# Substitutions in a minibinder against a Caldisphaera DUF371 protein

A tryptophan ends the chain of this target, a DUF371 domain-containing protein from Caldisphaera. It sits at one edge of a site built from strands and loops, which a 93-residue minibinder covers mainly with its first helix and N-terminal loop. All structures and binding outcomes here come from computation, not experiment.

Target sequence: MQEKEFISRWFTFKAYGHKNVRATHKTTIEITKDDYLTTRGDCIIGIKSEVSLNDFPKWLKEDIKKGNMILVVFCSKKNCDSLIGYGDSNLILNNETKIIFRKSNYIEPATALIKSNKAAADLDRNLIEELKNGGELIVMITTINFKIW

Starting binder: MRGVVSGLFNPFEDYYEGDPYNEFMLSAFKAILRAIVIVMKIERERKRRRGEDEHDEEVKELIEEMERLLDDPGYNKEDIERLLEIVEELLRL

Folding the sequences together gives this model.
Amino acid sequence: MQEKEFISRWFTFKAYGHKNVRATHKTTIEITKDDYLTTRGDCIIGIKSEVSLNDFPKWLKEDIKKGNMILVVFCSKKNCDSLIGYGDSNLILNNETKIIFRKSNYIEPATALIKSNKAAADLDRNLIEELKNGGELIVMITTINFKIW
Amino acid sequence: MRGVVSGLFNPFEDYYEGDPYNEFMLSAFKAILRAIVIVMKIERERKRRRGEDEHDEEVKELIEEMERLLDDPGYNKEDIERLLEIVEELLRL
């Protein structure tokens, strides 16, 4: 067994903020390919996403299906935040529009991660303010290859 | 930007062309390192539950130092460098 890097590969994609981003939802974060957002979509932080859950690379889907701990980083122009969530072998990982991170164990086709330590309401408000100004959102996802002490 | 955790810099260098300490990169490093602190706390708790506490006091002190550095409101290159050193120390235990 070769020595394994703590973090070795990143999947990165772009989405966009919108004036109606609120990020007040207490249990989920959503990124969508849809090109619209109303104030009722209070879990959505990014629209016009370059990718949906279906576009996740095979290596990342495999890591998620193994139940690995996953790091997600959200960045706008000057502010970043992050979350830790978990994969699960029961995740469907099949949606052509959406990517959803959940604090709960609830699984539906768009669920990418469960047991997340953050939902939309927990994200840094400076990041959210930049997204409300319509800025770019960069999303970076990696598997944490765990071997710390 | 050494090879402390060799994967931390690779996707960012190519993406943002050569300045590892611009405002974007510093913000990204802090966000990643805050997540790493959470990971370390989770693993420490798991090890304590299993009675695997050989390095527990040292790990506790290192995590507390990381938290103090991350609570500093400024973007500070020296703080990031120390945080990366702490991660490397933990990987070697």

Every substitution is in the binder, and each variant is compared with the working design, the best one so far.

## 1. Positions 24, 31 and 47

F24->I, A31->R and K47->L together sharply reduce predicted binding. A31 on helix 1 lies against target C80 and D81. Arginine there forms salt bridges with target D81 and D124, but also approaches the target's positive K118. I24 gives up target I138 for K77, and L47 loses the hydrogen bond to the backbone of target W149. Any of these could contribute.

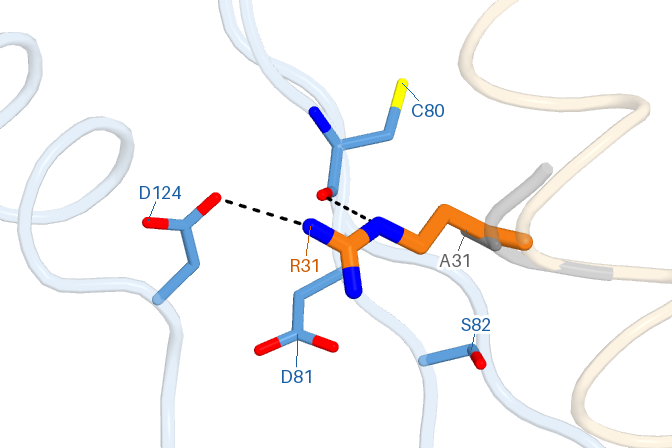
A31->R beside target C80, D81, S82 and D124, with the old side chain gray, the new one orange and target residues blue. Only one of the repeated predictions is pictured each time, with dashes for its possible hydrogen bonds; a bond that most other predictions lack is treated as absent in the text.

## 2. Positions 24, 75 and 90

F24->Y, Y75->F and L90->I are predicted to be neutral. Y24 keeps an aromatic ring on target C75, while loop position 75 of the binder makes no lasting contact either way. I90 on helix 3 settles against target W149, but binder K47 and V59 lose their contacts there, possibly an even trade.

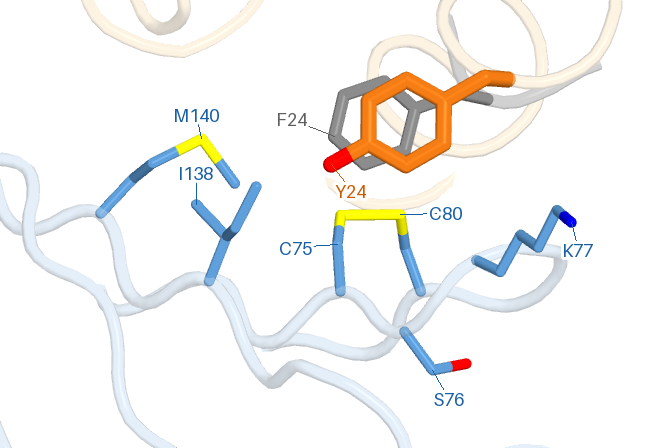
F24->Y near target C75, K77 and I138.

## 3. Positions 24, 28 and 36

With F24->Y, A28->H and I36->L, predicted affinity decreases steeply. The model cannot place this binder reliably, so the new contacts are unknown. Previously, A28 grazed target C75 and C80, and I36 rested on target F6. Since Y24 is tolerated in variant 2, suspicion falls on the bulky histidine or the reshaped side chain at 36.

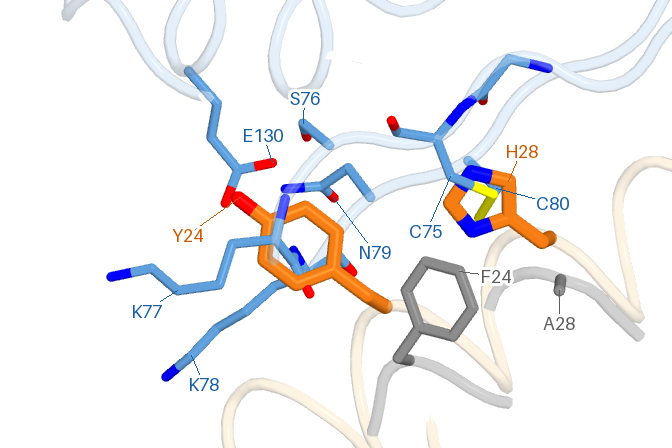
F24->Y and A28->H laid onto the earlier pose, near target C75, K77 and C80.

## 4. Positions 38 and 80

I38->L with I80->V is predicted to be beneficial, and this becomes the working design. I38 on helix 1 only brushed target N117, whereas leucine, branching farther from the backbone, fits against both N117 and the strand residue I84. Binder position 80, on helix 3, has no persistent target contact, so leucine is the likelier contributor.

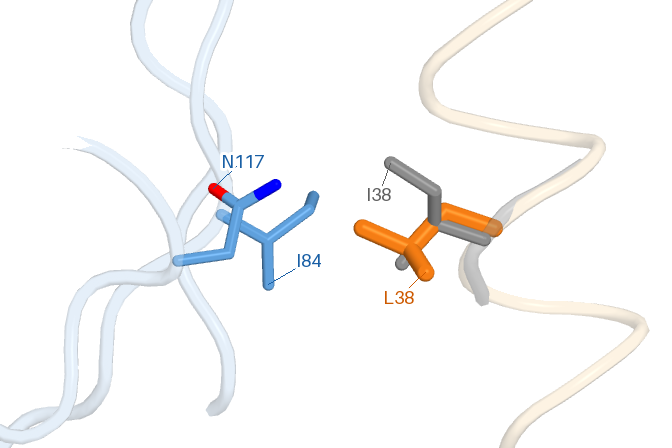
I38->L beside target I84 and N117.

## 5. Positions 1, 35 and 39

Predicted binding is improved by M1->R, A35->G and V39->A, and all three join the working design. Position 1 makes no stable contact. A35 lay on target I84, and V39 on target M69, I84 and I144; their smaller replacements touch only lightly. Meanwhile, binder V4 gains backbone hydrogen bonds to target F6 and I7. Less bulk may let the binder seat differently, though no substitution is tested alone.

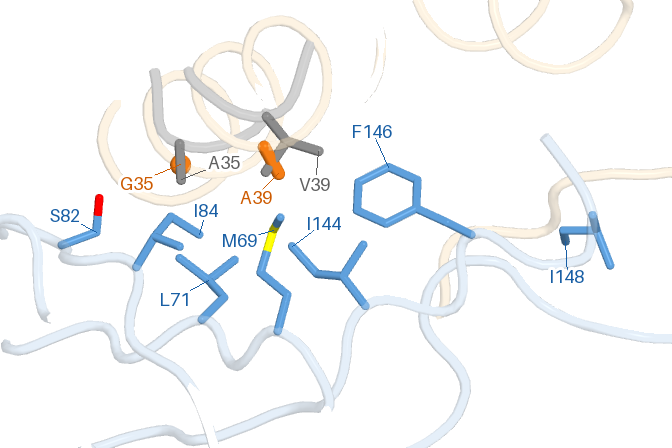
V39->A and A35->G facing target M69, L71, I84 and I144.

## 6. Positions 11, 12 and 32

P11->A, F12->L and I32->V leave predicted binding unchanged. The two loop residues, previously without firm contacts, now reach target M140, and V32 on helix 1 sits more snugly on target W10 and V73. Losing the V4 backbone bonds may offset these gains. The working design stays.

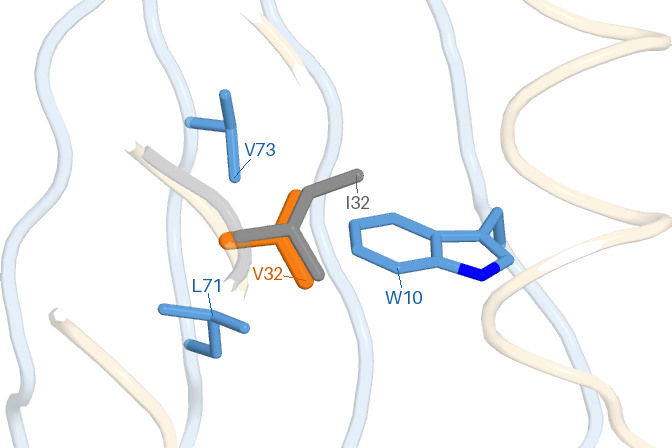
I32->V near target W10, L71 and V73.

## 7. Positions 7 and 40

The pair G7->L and M40->F is predicted to be neutral. G7 in the loop skimmed target W10; leucine adds contact with target I7 and S8. F40 on helix 1 keeps methionine's partners, target F6 and W149, and adds F146. This aromatic patch seems to accept either hydrophobic side chain.

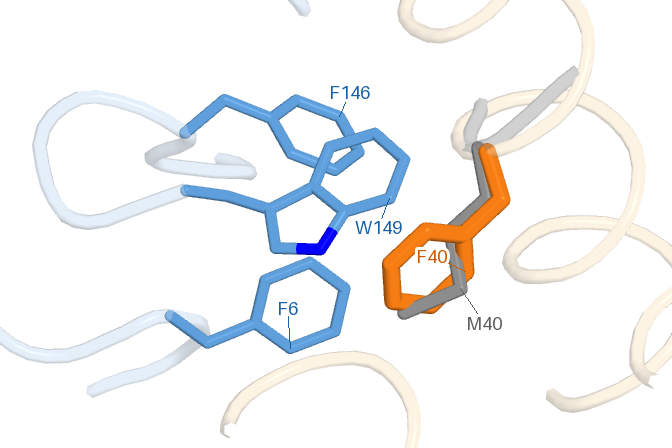
M40->F among target F6, F146 and W149.

## 8. Positions 23 and 91

Predicted affinity holds level with E23->D and L91->I. The shorter aspartate on helix 1 loses the salt bridge to target K78, and I91 on helix 3 keeps target F6 but releases W149. Neither lost contact appears essential, although new hydrogen bonds from the binder's loop may compensate.

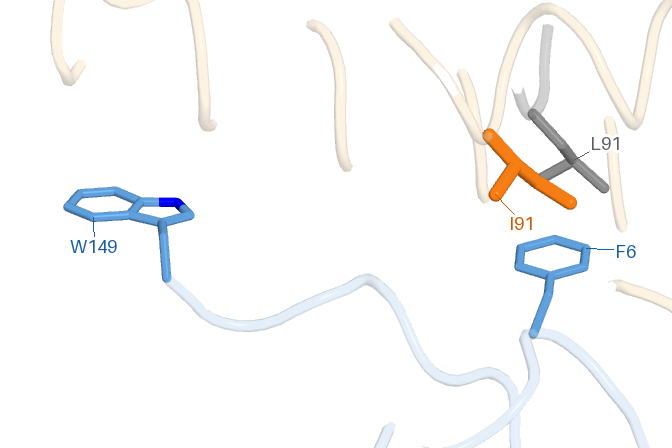
L91->I beside target F6 and W149.

## 9. Positions 27, 28 and 43

S27->A, A28->P and E43->R are predicted to be deleterious. The pose shifts, A27 lacks serine's hydrogen bond to the backbone of target C80, and R43 keeps target F146 but leaves W149. P28 presses closer to target C75 and C80, yet proline lacks the backbone NH that a helix needs. Each is a plausible cost.

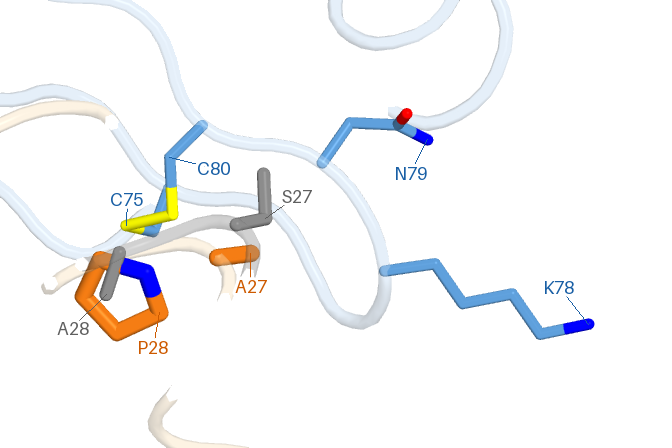
S27->A and A28->P near target C75, N79 and C80.

## 10. Positions 31 and 91

A31->D with L91->F brings a large decrease in predicted affinity. D31 retains alanine's contacts but puts a negative charge next to target D81, which probably repels it. F91 adds target I148 to leucine's contacts, though its extra bulk could also be a liability.

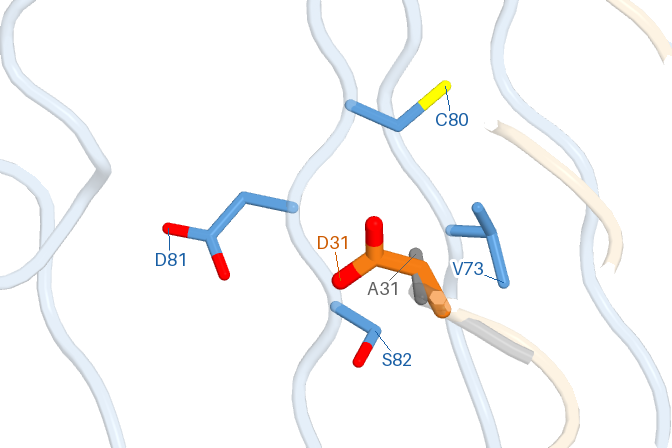
A31->D beside target C80, D81 and S82.

## 11. Positions 24 and 38

Predicted binding is reduced by F24->Y and L38->S. Y24 holds target C75 but loses K77, and the small, polar serine gives up most of leucine's contact with target I84 and N117. Together with variants 2 and 4, this points toward the loss of leucine as the cause.

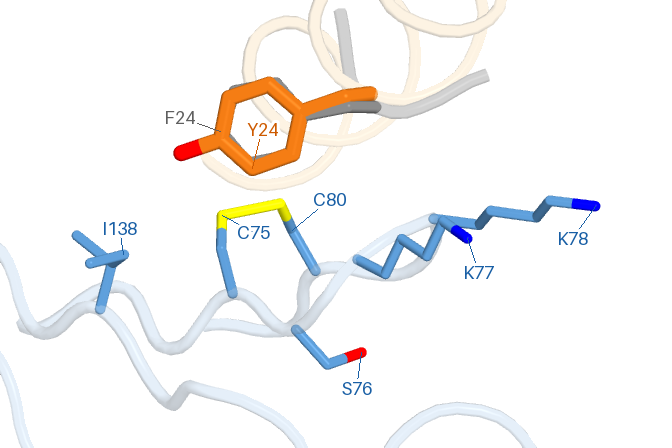
F24->Y near target C75, K77 and K78.

## 12. Positions 23, 31 and 91

The combination E23->T, A31->I and L91->F is predicted to be strongly deleterious. T23 loses target K78 altogether. I31 still touches target C80, D81 and S82, but alanine's backbone hydrogen bond to S82 is gone. F91 moves off target W149 toward E5, F146 and K147. Crowding at 31 or 91 may be responsible.

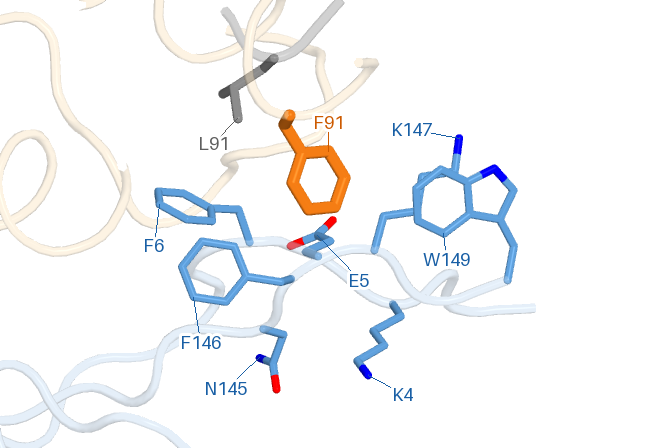
L91->F near target E5, F6, F146, K147 and W149.

## 13. Positions 35 and 46

G35->S and R46->W make no clear difference to predicted binding. On helix 1, serine adds a hydrogen bond to target S82 where glycine made only glancing contact, while tryptophan forfeits arginine's hydrogen bond and packing with target Y86. The effects may cancel, and the working design stands.

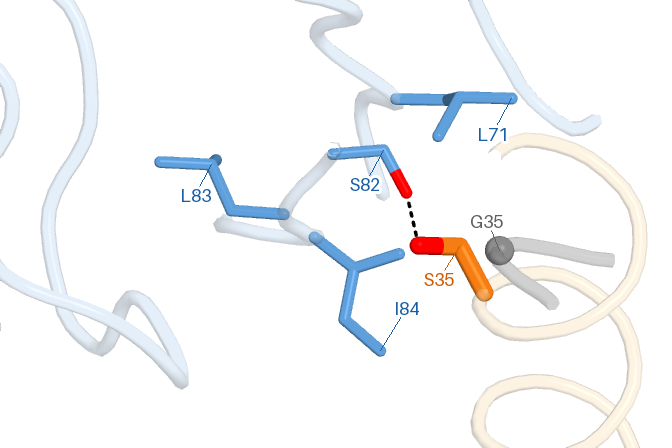
G35->S beside target L71, S82 and I84.

## 14. Positions 2, 31 and 43

Predicted affinity decreases with R2->S, A31->I and E43->Q. Loop position 2 has no regular partner before or after. I31 again loses the backbone bond to target S82, and Q43 loses glutamate's contact with target W149. A second decline with I31 suggests that a branched side chain fits poorly here.

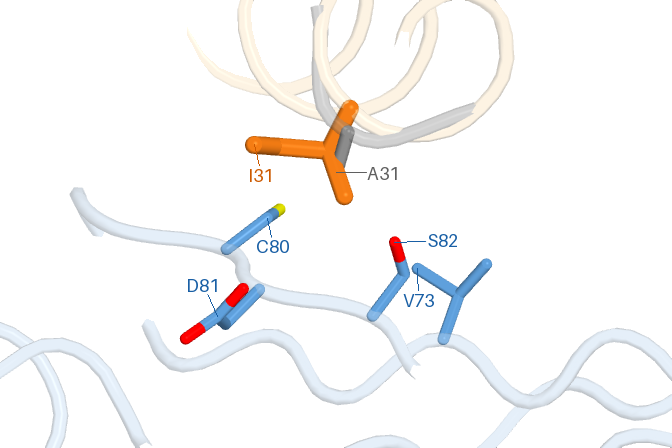
A31->I against target C80, D81 and S82.

## 15. Positions 7, 31 and 42

G7->L, A31->Y and I42->F are predicted to be deleterious. L7 reaches target I7, Y31 preserves alanine's contacts, and F42 on helix 1 adds target I84 to M69. These contacts do not explain the decline. L7 is tolerated in variant 7, so one of the new rings may be too bulky.

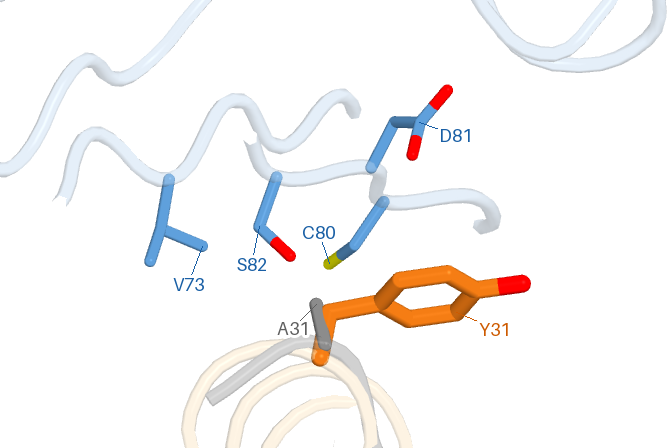
A31->Y near target V73, C80, D81 and S82.

## The resulting design

Variant 5 is the best overall, with a confidently modelled interface and improved predicted binding over the start. It carries M1->R, A35->G, I38->L, V39->A and I80->V.

Final binder: RRGVVSGLFNPFEDYYEGDPYNEFMLSAFKAILRGIVLAMKIERERKRRRGEDEHDEEVKELIEEMERLLDDPGYNKEDVERLLEIVEELLRL

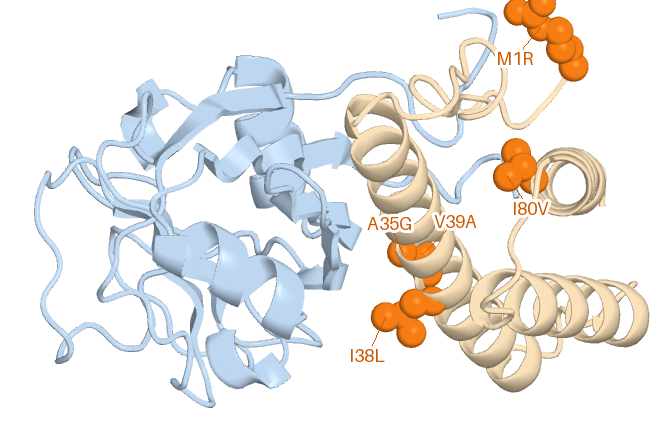
The final complex, with the target pale blue, the binder pale orange and side chains that differ from the start as orange spheres.

## What this target wants

The predictions favor a helix with small side chains facing the target's strands: alanine at 31, glycine or perhaps serine at 35, and alanine at 39. Beside them, leucine at 38 covers target I84 and N117.

Toward one end, the favored design has an aromatic residue at 24 on target C75, and S27 bonded to the backbone of target C80. At the other, hydrophobic residues at 36, 40 and 91 meet target F6, while binder M40, E43 and K47 gather around target W149. The binder's N-terminal loop bonds to the backbone around target I7, though its exact pairing varies among similarly ranked designs.

The clearest thing to avoid is bulk or charge at 31, since every variant replacing that alanine has reduced predicted binding. Histidine or proline at 28, serine at 38, phenylalanine at 91 and replacements of E43 also appear only in poorer variants, always alongside other substitutions. Extra contacts alone do not reliably raise predicted affinity.